A minibinder against Abitram from Umbelopsis

The binder covered a surface of the Umbelopsis protein Abitram that ran from a helical stretch rich in aromatic side chains to a hydrophobic patch of strands and loops, bordered by acidic residues. The 74-residue starting design met this surface mainly with its second and third helices.

Target sequence: MDQLLDKEVLSKSAAVEELYDLDHWAKETAHWNQGIDIFLSRYFTIHYEPASHVYIRQPPNKLCILGLSKEHAAVKSTGNISCKFFYESKTKGQKVKPNTVICEVTVDDQTYPILATVYGEVAEVNPRLLEDPNLIRTHALDEGFLAIIRPKEEDSSKQLKGLVDQNEYDAIINQK

Starting design: SEIEKLKKMMEDLDKSIDDIDDDDDDYSKTFMIPFDIYKASRLFNKIKKKNANKEVQKLLIRLIKIIKKFEKKQ

The two are predicted to dock like this:
């Protein structure tokens, strides 16, 4: 009786502890509660062209996902927004230079040409913007990205020359 | 309903992650996977606040497995 009870109690306690190992699961998911920027830093780097307010996110395969920061006038706007791309998805040979206009973002009567900002080849334009261009403004840093550029140079220090990281960008925009 | 929504999100994530190397002309789908994972993690946290049971723990383990599968492909 005592031996069976002690073994059953220990078995239940061990099973309950393993099932409800709160410290283990809290550690595995800690970054989920620290905001989207910390979460995304596990998967992307981000850099900015500070005058035009264009960002480049890079996953490990070094693709350049191009979009607009929240400081861009089109993102700050409240009017009717649309986007016109000069390039197509799934089309080869679409080479660009940093000053190549890849699309125009229009808010009411104001048109903003958007530059490629980096050397490379346009691989895709965001297909969701055909259905919902408001994403450019409401989800600027994520679902509202504009285009994906295949890099000319896989060394990020060379590919992203002249762009600034998040800390330097924040310092620049806060100087006014 | 939130549980069913999360299950659907996890199914869609699994499929997207399985497809990463099959087609190199849909980069936007792969780019969105971390954002979709973040959305799933937020929904899970909402569910967890309302429920503390074995079903919720199964959802957590499933989501972590999906995330680790994605990170292995990175």
């Amino acid at each position: 009786m005592d031996q069976l009870l002690d073994k059953e109690v220990l078995s239940k306690s061990a099973a309950v502890e393993e099932l409800y190992d709160l410290d283990h699961w809290a550690k595995e998911t800690a970054h989920w509660n620290q905001g989207i920027d910390i979460f995304l830093s596990r998967y992307f780097t981000i850099h900015y062209e500070p005058a035009s307010h264009v960002y480049i996110r890079q996953p490990p395969n070094k693709l350049c996902i191009l979009g607009l920061s929240k400081e861009h006038a089109a993102v700050k706007s409240t009017g009717n927004i649309s986007c016109k791309f000069f390039y197509e998805s799934k089309t080869k040979g679409q080479k660009v230079k940093p000053n190549t206009v890849i699309c125009e973002v229009t808010v009411d009567d104001q048109t903003y040409p958007i530059l490629a900002t980096v050397y490379g080849e346009v691989a895709e334009v965001n297909p969701r913007l055909l259905e919902d261009p408001n994403l450019i403004r409401t989800h600027a840093l994520d679902e509202g990205f504009l285009a994906i550029i295949r890099p000319k140079e896989e060394d990020s220090s060379k590919q992203l020359k002249g762009l600034v990281d998040q800390n330097e960008y924040d310092a620049i925009i806060n100087q006014k | 309903s939130e549980i069913e929504k999360l299950k659907k999100m996890m199914e869609d994530l699994d499929k997207s992650i399985d497809d990463i190397d099959d087609d190199d002309d849909d980069y936007s789908k792969t780019f969105m996977i971390p954002f979709d994972i973040y959305k799933a993690s937020r929904l899970f946290n909402k569910i967890k606040k309302k429920n503390a049971n074995k079903e919720v723990q199964k959802l957590l383990i499933r989501l972590i497995k999906i995330i680790k599968k994605f990170e292995k492909k990175q």

All structures and outcomes were computed rather than measured, with changes in binding read from the interface score that a structure prediction model gave each mutant. Each mutation was made in the current lead, initially the starting design, and judged against it.

1. P34A, in the binder's second helix, sharply decreased predicted affinity. Proline had rested against the target's Tyr43 and Phe44, whereas alanine reached only Phe44, and the binder shifted on the surface. The proline ring may have supplied both a close fit and a backbone shape that positioned its neighbours.

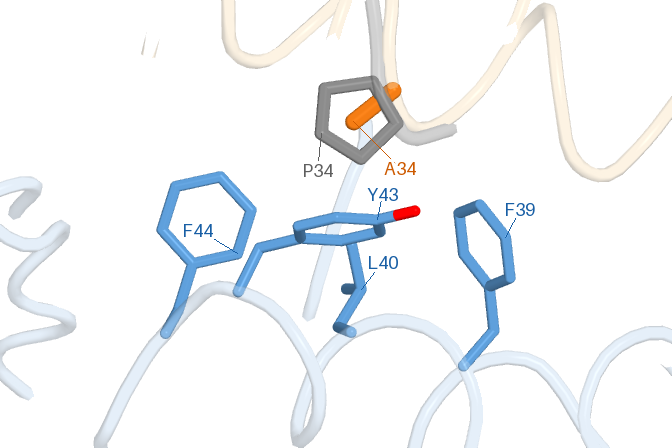
P34A beside target Tyr43 and Phe44, with the old side chain in gray, the new one in orange and the target's residues in blue. Only one of the repeated predictions is pictured each time, with dashes for its possible hydrogen bonds; the discussion ignores those that don't recur across predictions.

2. F31E, in the same helix, was inferior by the score. Phenylalanine had lain against target Phe44, Arg57, Ile65 and Phe145. In an altered pose, glutamate instead met target Pro59, Leu63 and Ile148 and hydrogen-bonded to Asn61. That bond probably could not repay the cost of bringing a charge into largely nonpolar surroundings.

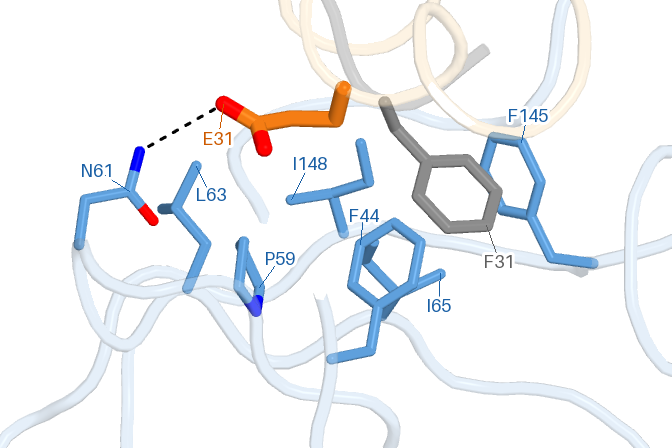
F31E among target Phe44, Pro59, Asn61, Leu63, Ile65, Phe145 and Ile148.

3. L60M, in the third helix, left predicted affinity essentially unchanged. Methionine kept leucine's contacts with target Trp25 and Trp32 and also reached Thr29, but the extra reach brought no advantage, and leucine was retained.

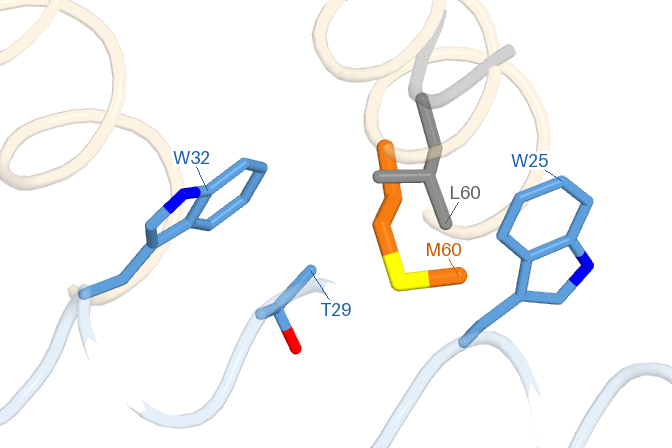
L60M with target Trp25, Thr29 and Trp32.

4. With L63K, also in the third helix, predicted affinity decreased steeply. The binder's Leu63 had leaned on target Trp32, while lysine found no stable partner. Binder Ser41 and Phe44 lost touch with that tryptophan too, suggesting that the charge disturbed a whole cluster around the indole ring.

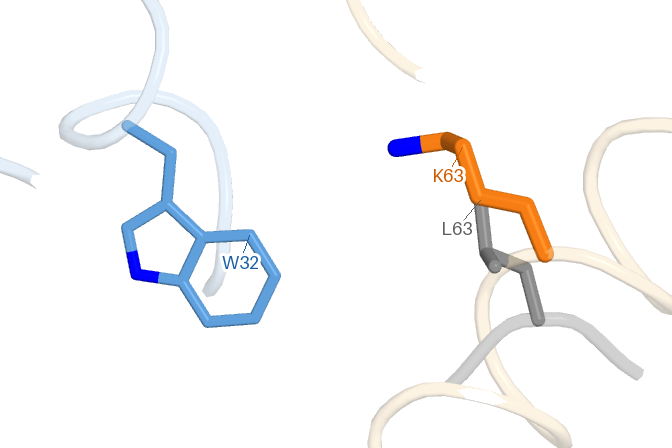
L63K and target Trp32.

5. The F31V mutant was superior by the score and became the current lead. Valine gave up target Phe44 and Arg57, kept Ile65 and Phe145, and added Ile148. Nearby, binder Met32 gained contact with target Arg128, and binder Phe35 with target Glu143 and Phe145, although some contacts elsewhere were lost. Taken with F31E, this suggested a site that preferred a nonpolar group and accommodated a compact one more easily than a ring.

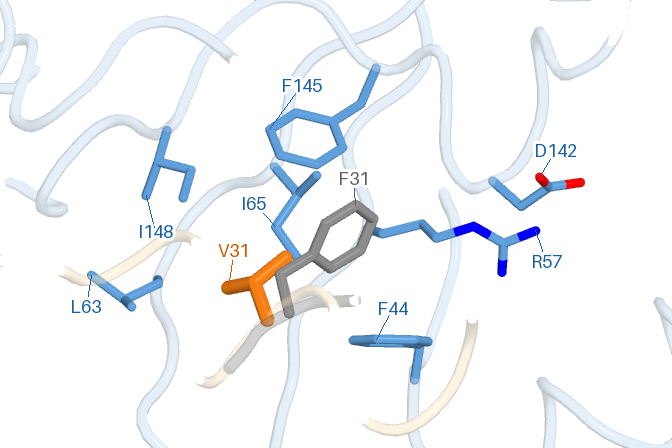
F31V among target Phe44, Arg57, Ile65, Phe145 and Ile148.

6. P34V proved far inferior by the score. Valine touched target Tyr43 and Phe44 just as proline had, so the local contacts did not explain the result, though the binder's third helix lost contacts with target Leu22 and Trp25. Since neither alanine nor valine could substitute, proline's particular geometry probably mattered more than nonpolar bulk.

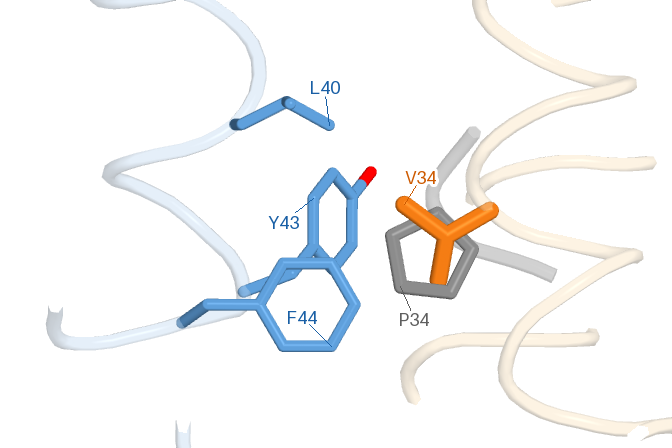
P34V beside target Leu40, Tyr43 and Phe44.

7. Predicted affinity increased with R42Q, in the second helix, and this mutation joined F31V in the current lead. The binder's Arg42 had made no lasting contact with the target. Glutamine hydrogen-bonded to the backbone of target Trp32, and binder Phe44 regained a contact with that residue that had lapsed with F31V. The shorter, neutral amide seemed better placed to engage the exposed backbone.

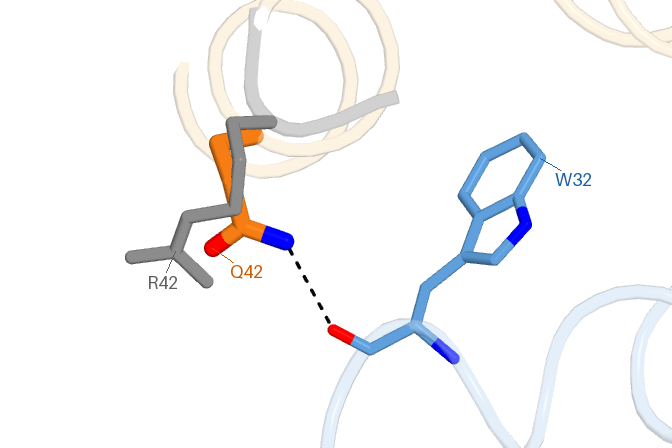
R42Q and target Trp32.

8. N45G made no appreciable difference by the score and was not adopted. Glycine removed the hydrogen bond from binder Asn45 to target Asn33. That bond evidently contributed little on balance, as is common where water can serve either partner equally well.

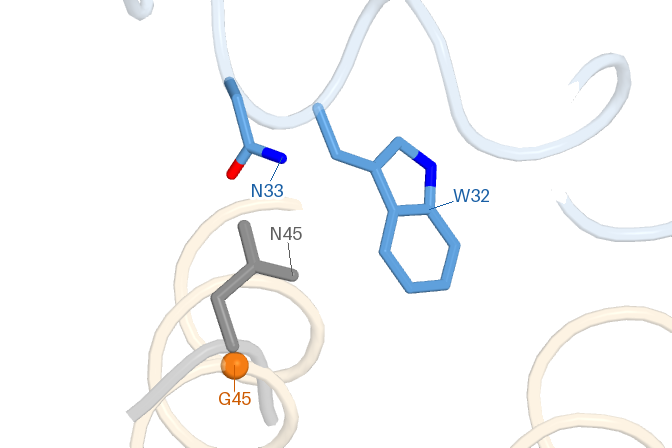
N45G near target Trp32 and Asn33.

9. After L60V, predicted affinity held steady, and the current lead stood. The shorter valine kept target Trp32 but no longer reached Trp25. With leucine, methionine and valine all comparable, this position appeared tolerant of nonpolar side chains of different shapes.

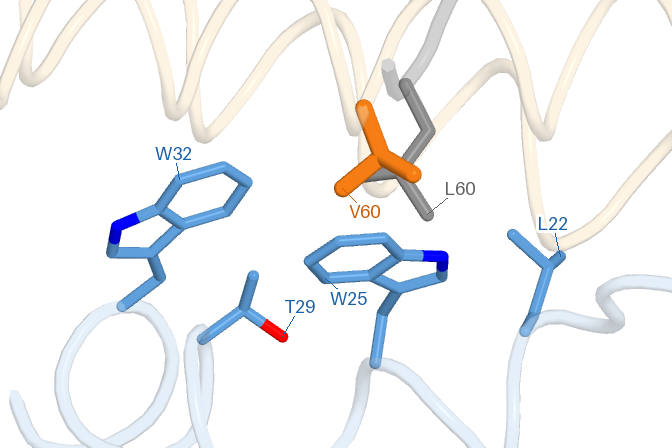
L60V with target Leu22, Trp25, Thr29 and Trp32.

10. Y38T, in the second helix, decreased predicted affinity. Tyrosine had stretched across target Gly35, Ile36 and Phe39 and hydrogen-bonded to the backbone of Ile36. Threonine retained only the packing against Ile36, and the bond from binder Gln42 to target Trp32 also disappeared. A hydroxyl on so short a side chain apparently could not replace the reach and flat face of tyrosine.

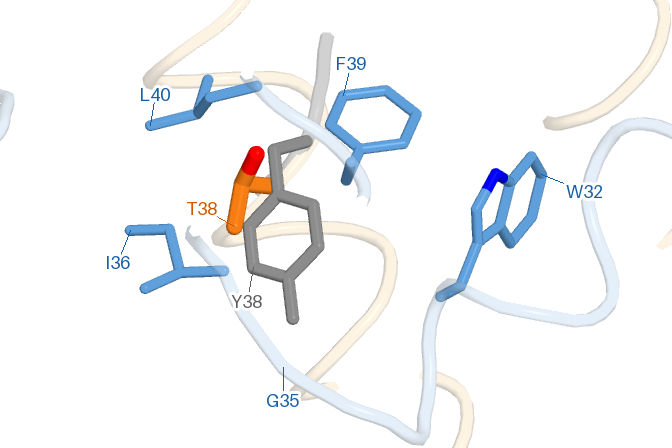
Y38T beside target Gly35, Ile36 and Phe39.

11. Y38A was far inferior to the current lead by the score. Alanine still touched target Ile36 and Phe39, but lost Gly35 and the backbone hydrogen bond, and binder Gln42 again lost its own bond. Both replacements pointed to tyrosine as an anchor, although the contacts did not clearly show why alanine cost more than threonine.

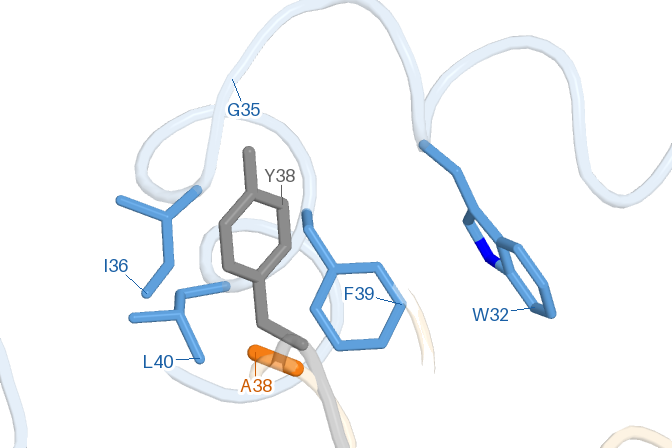
Y38A beside target Trp32, Gly35, Ile36 and Phe39.

12. F44W, in the binder's second helix, was level with the current lead by the score and was set aside. Tryptophan lay against target Trp32 as phenylalanine had, and the larger ring found no additional partner.

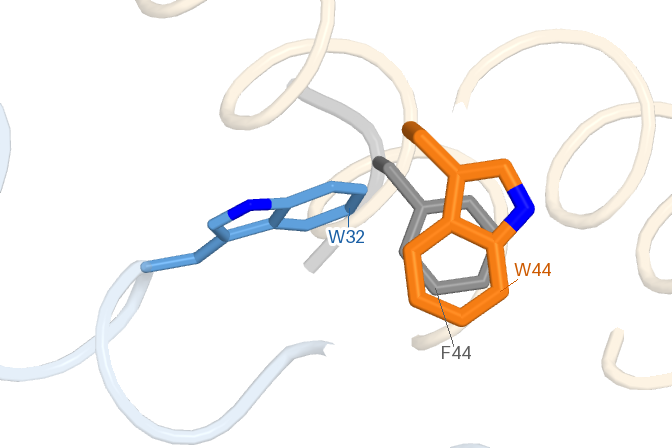
F44W and target Trp32.

13. L63D greatly decreased predicted affinity. The mutant could not be placed reliably on the target, so its contacts could not be read. Aspartate replaced the leucine that had rested on target Trp32, and because lysine had also been costly here, the likely need was for a nonpolar side chain, with neither charge tolerated.

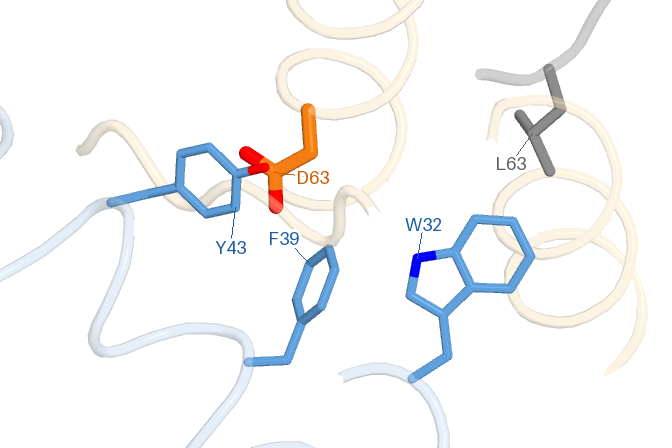
L63D, laid onto the earlier design's pose, with target Trp32, Phe39 and Tyr43.

14. I37M, in the second helix, increased predicted affinity and was carried forward with F31V and R42Q. Isoleucine had touched only target Phe39, whereas methionine spanned Phe39 and Tyr43, with no contacts changing elsewhere. Its longer, flexible chain and polarizable sulfur plausibly suited this pair of aromatic rings.

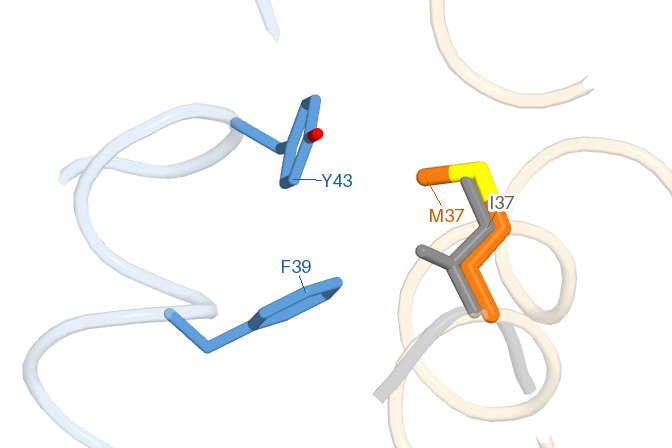
I37M beside target Phe39 and Tyr43.

15. S28V, early in the second helix, left predicted affinity much as it was and was not kept. Serine had hydrogen-bonded to target Glu124 and touched Pro127. Valine lost the hydrogen bonding but packed against target Glu124, Pro127 and Phe145, perhaps an even trade of polar for nonpolar contact.

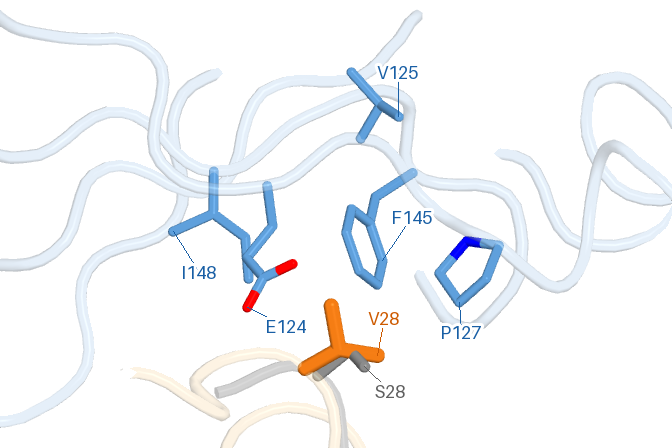
S28V with target Glu124, Pro127 and Phe145.

16. Q57K, in the third helix, was neither superior nor inferior by the score, and glutamine stayed. It had rested on target Leu19, while lysine only grazed Asp21 and Leu22. The new positive charge formed no salt bridge with the aspartate.

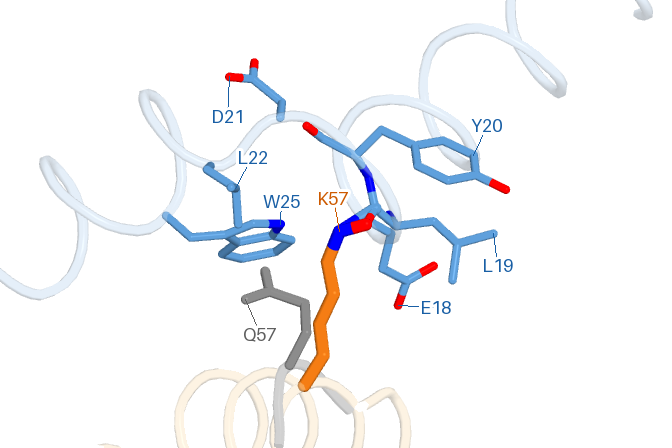
Q57K near target Leu19, Asp21 and Leu22.

17. With Q57E, predicted affinity was again about the same, and the current lead was retained. Glutamate lost the contact with target Leu19 and made no persistent one in its place. Tolerance of either charge suggested that this position lay at the margin of the interface.

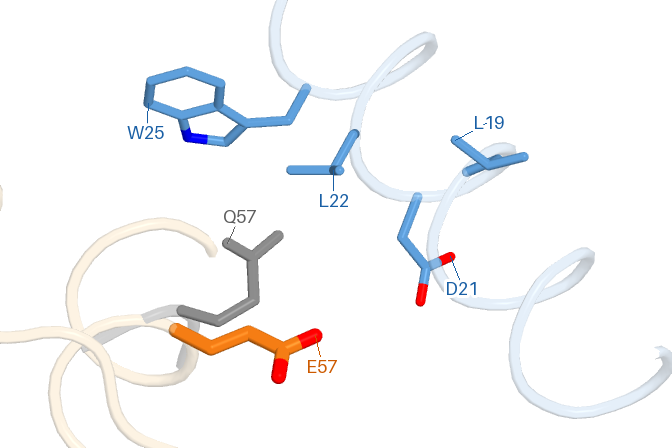
Q57E near target Leu19, Asp21, Leu22 and Trp25.

The best design overall was mutant 14, which combined F31V, I37M and R42Q, all in the second helix. It was far superior to the starting design by the score, and its interface was predicted with confidence.

Final design: SEIEKLKKMMEDLDKSIDDIDDDDDDYSKTVMIPFDMYKASQLFNKIKKKNANKEVQKLLIRLIKIIKKFEKKQ

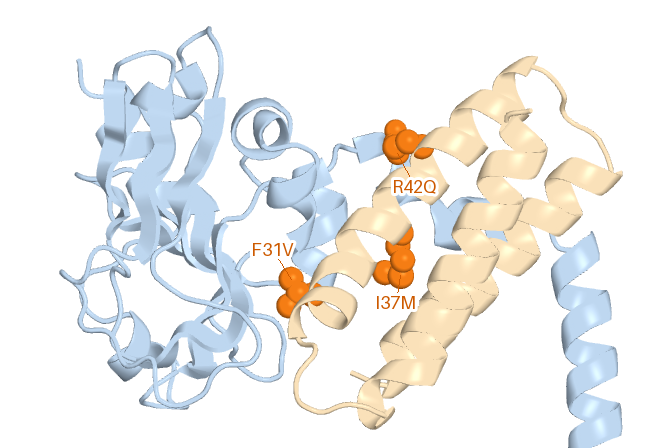
The whole final complex, with the target in pale blue, the binder in pale orange and the side chains introduced by F31V, I37M and R42Q as orange spheres.

The predictions favored a binder whose second helix fitted closely along the target's nonpolar surface. At binder position 31 they preferred a compact valine against target Ile65, Phe145 and Ile148, at 34 a proline against target Tyr43 and Phe44, and at 37 a methionine long enough to span target Phe39 and Tyr43. The favored hydrogen bonds went to the target's backbone, from binder Tyr38 to Ile36 and from binder Gln42 to Trp32. In the third helix, position 63 called for a nonpolar side chain such as leucine against target Trp32.

Binder positions 28, 44, 45, 57 and 60 accepted the replacements tried without evident gain or loss. The changes to avoid, by these predictions, were a charge of either sign at 63, an acid at 31, a small side chain at 38 and removal of the proline at 34.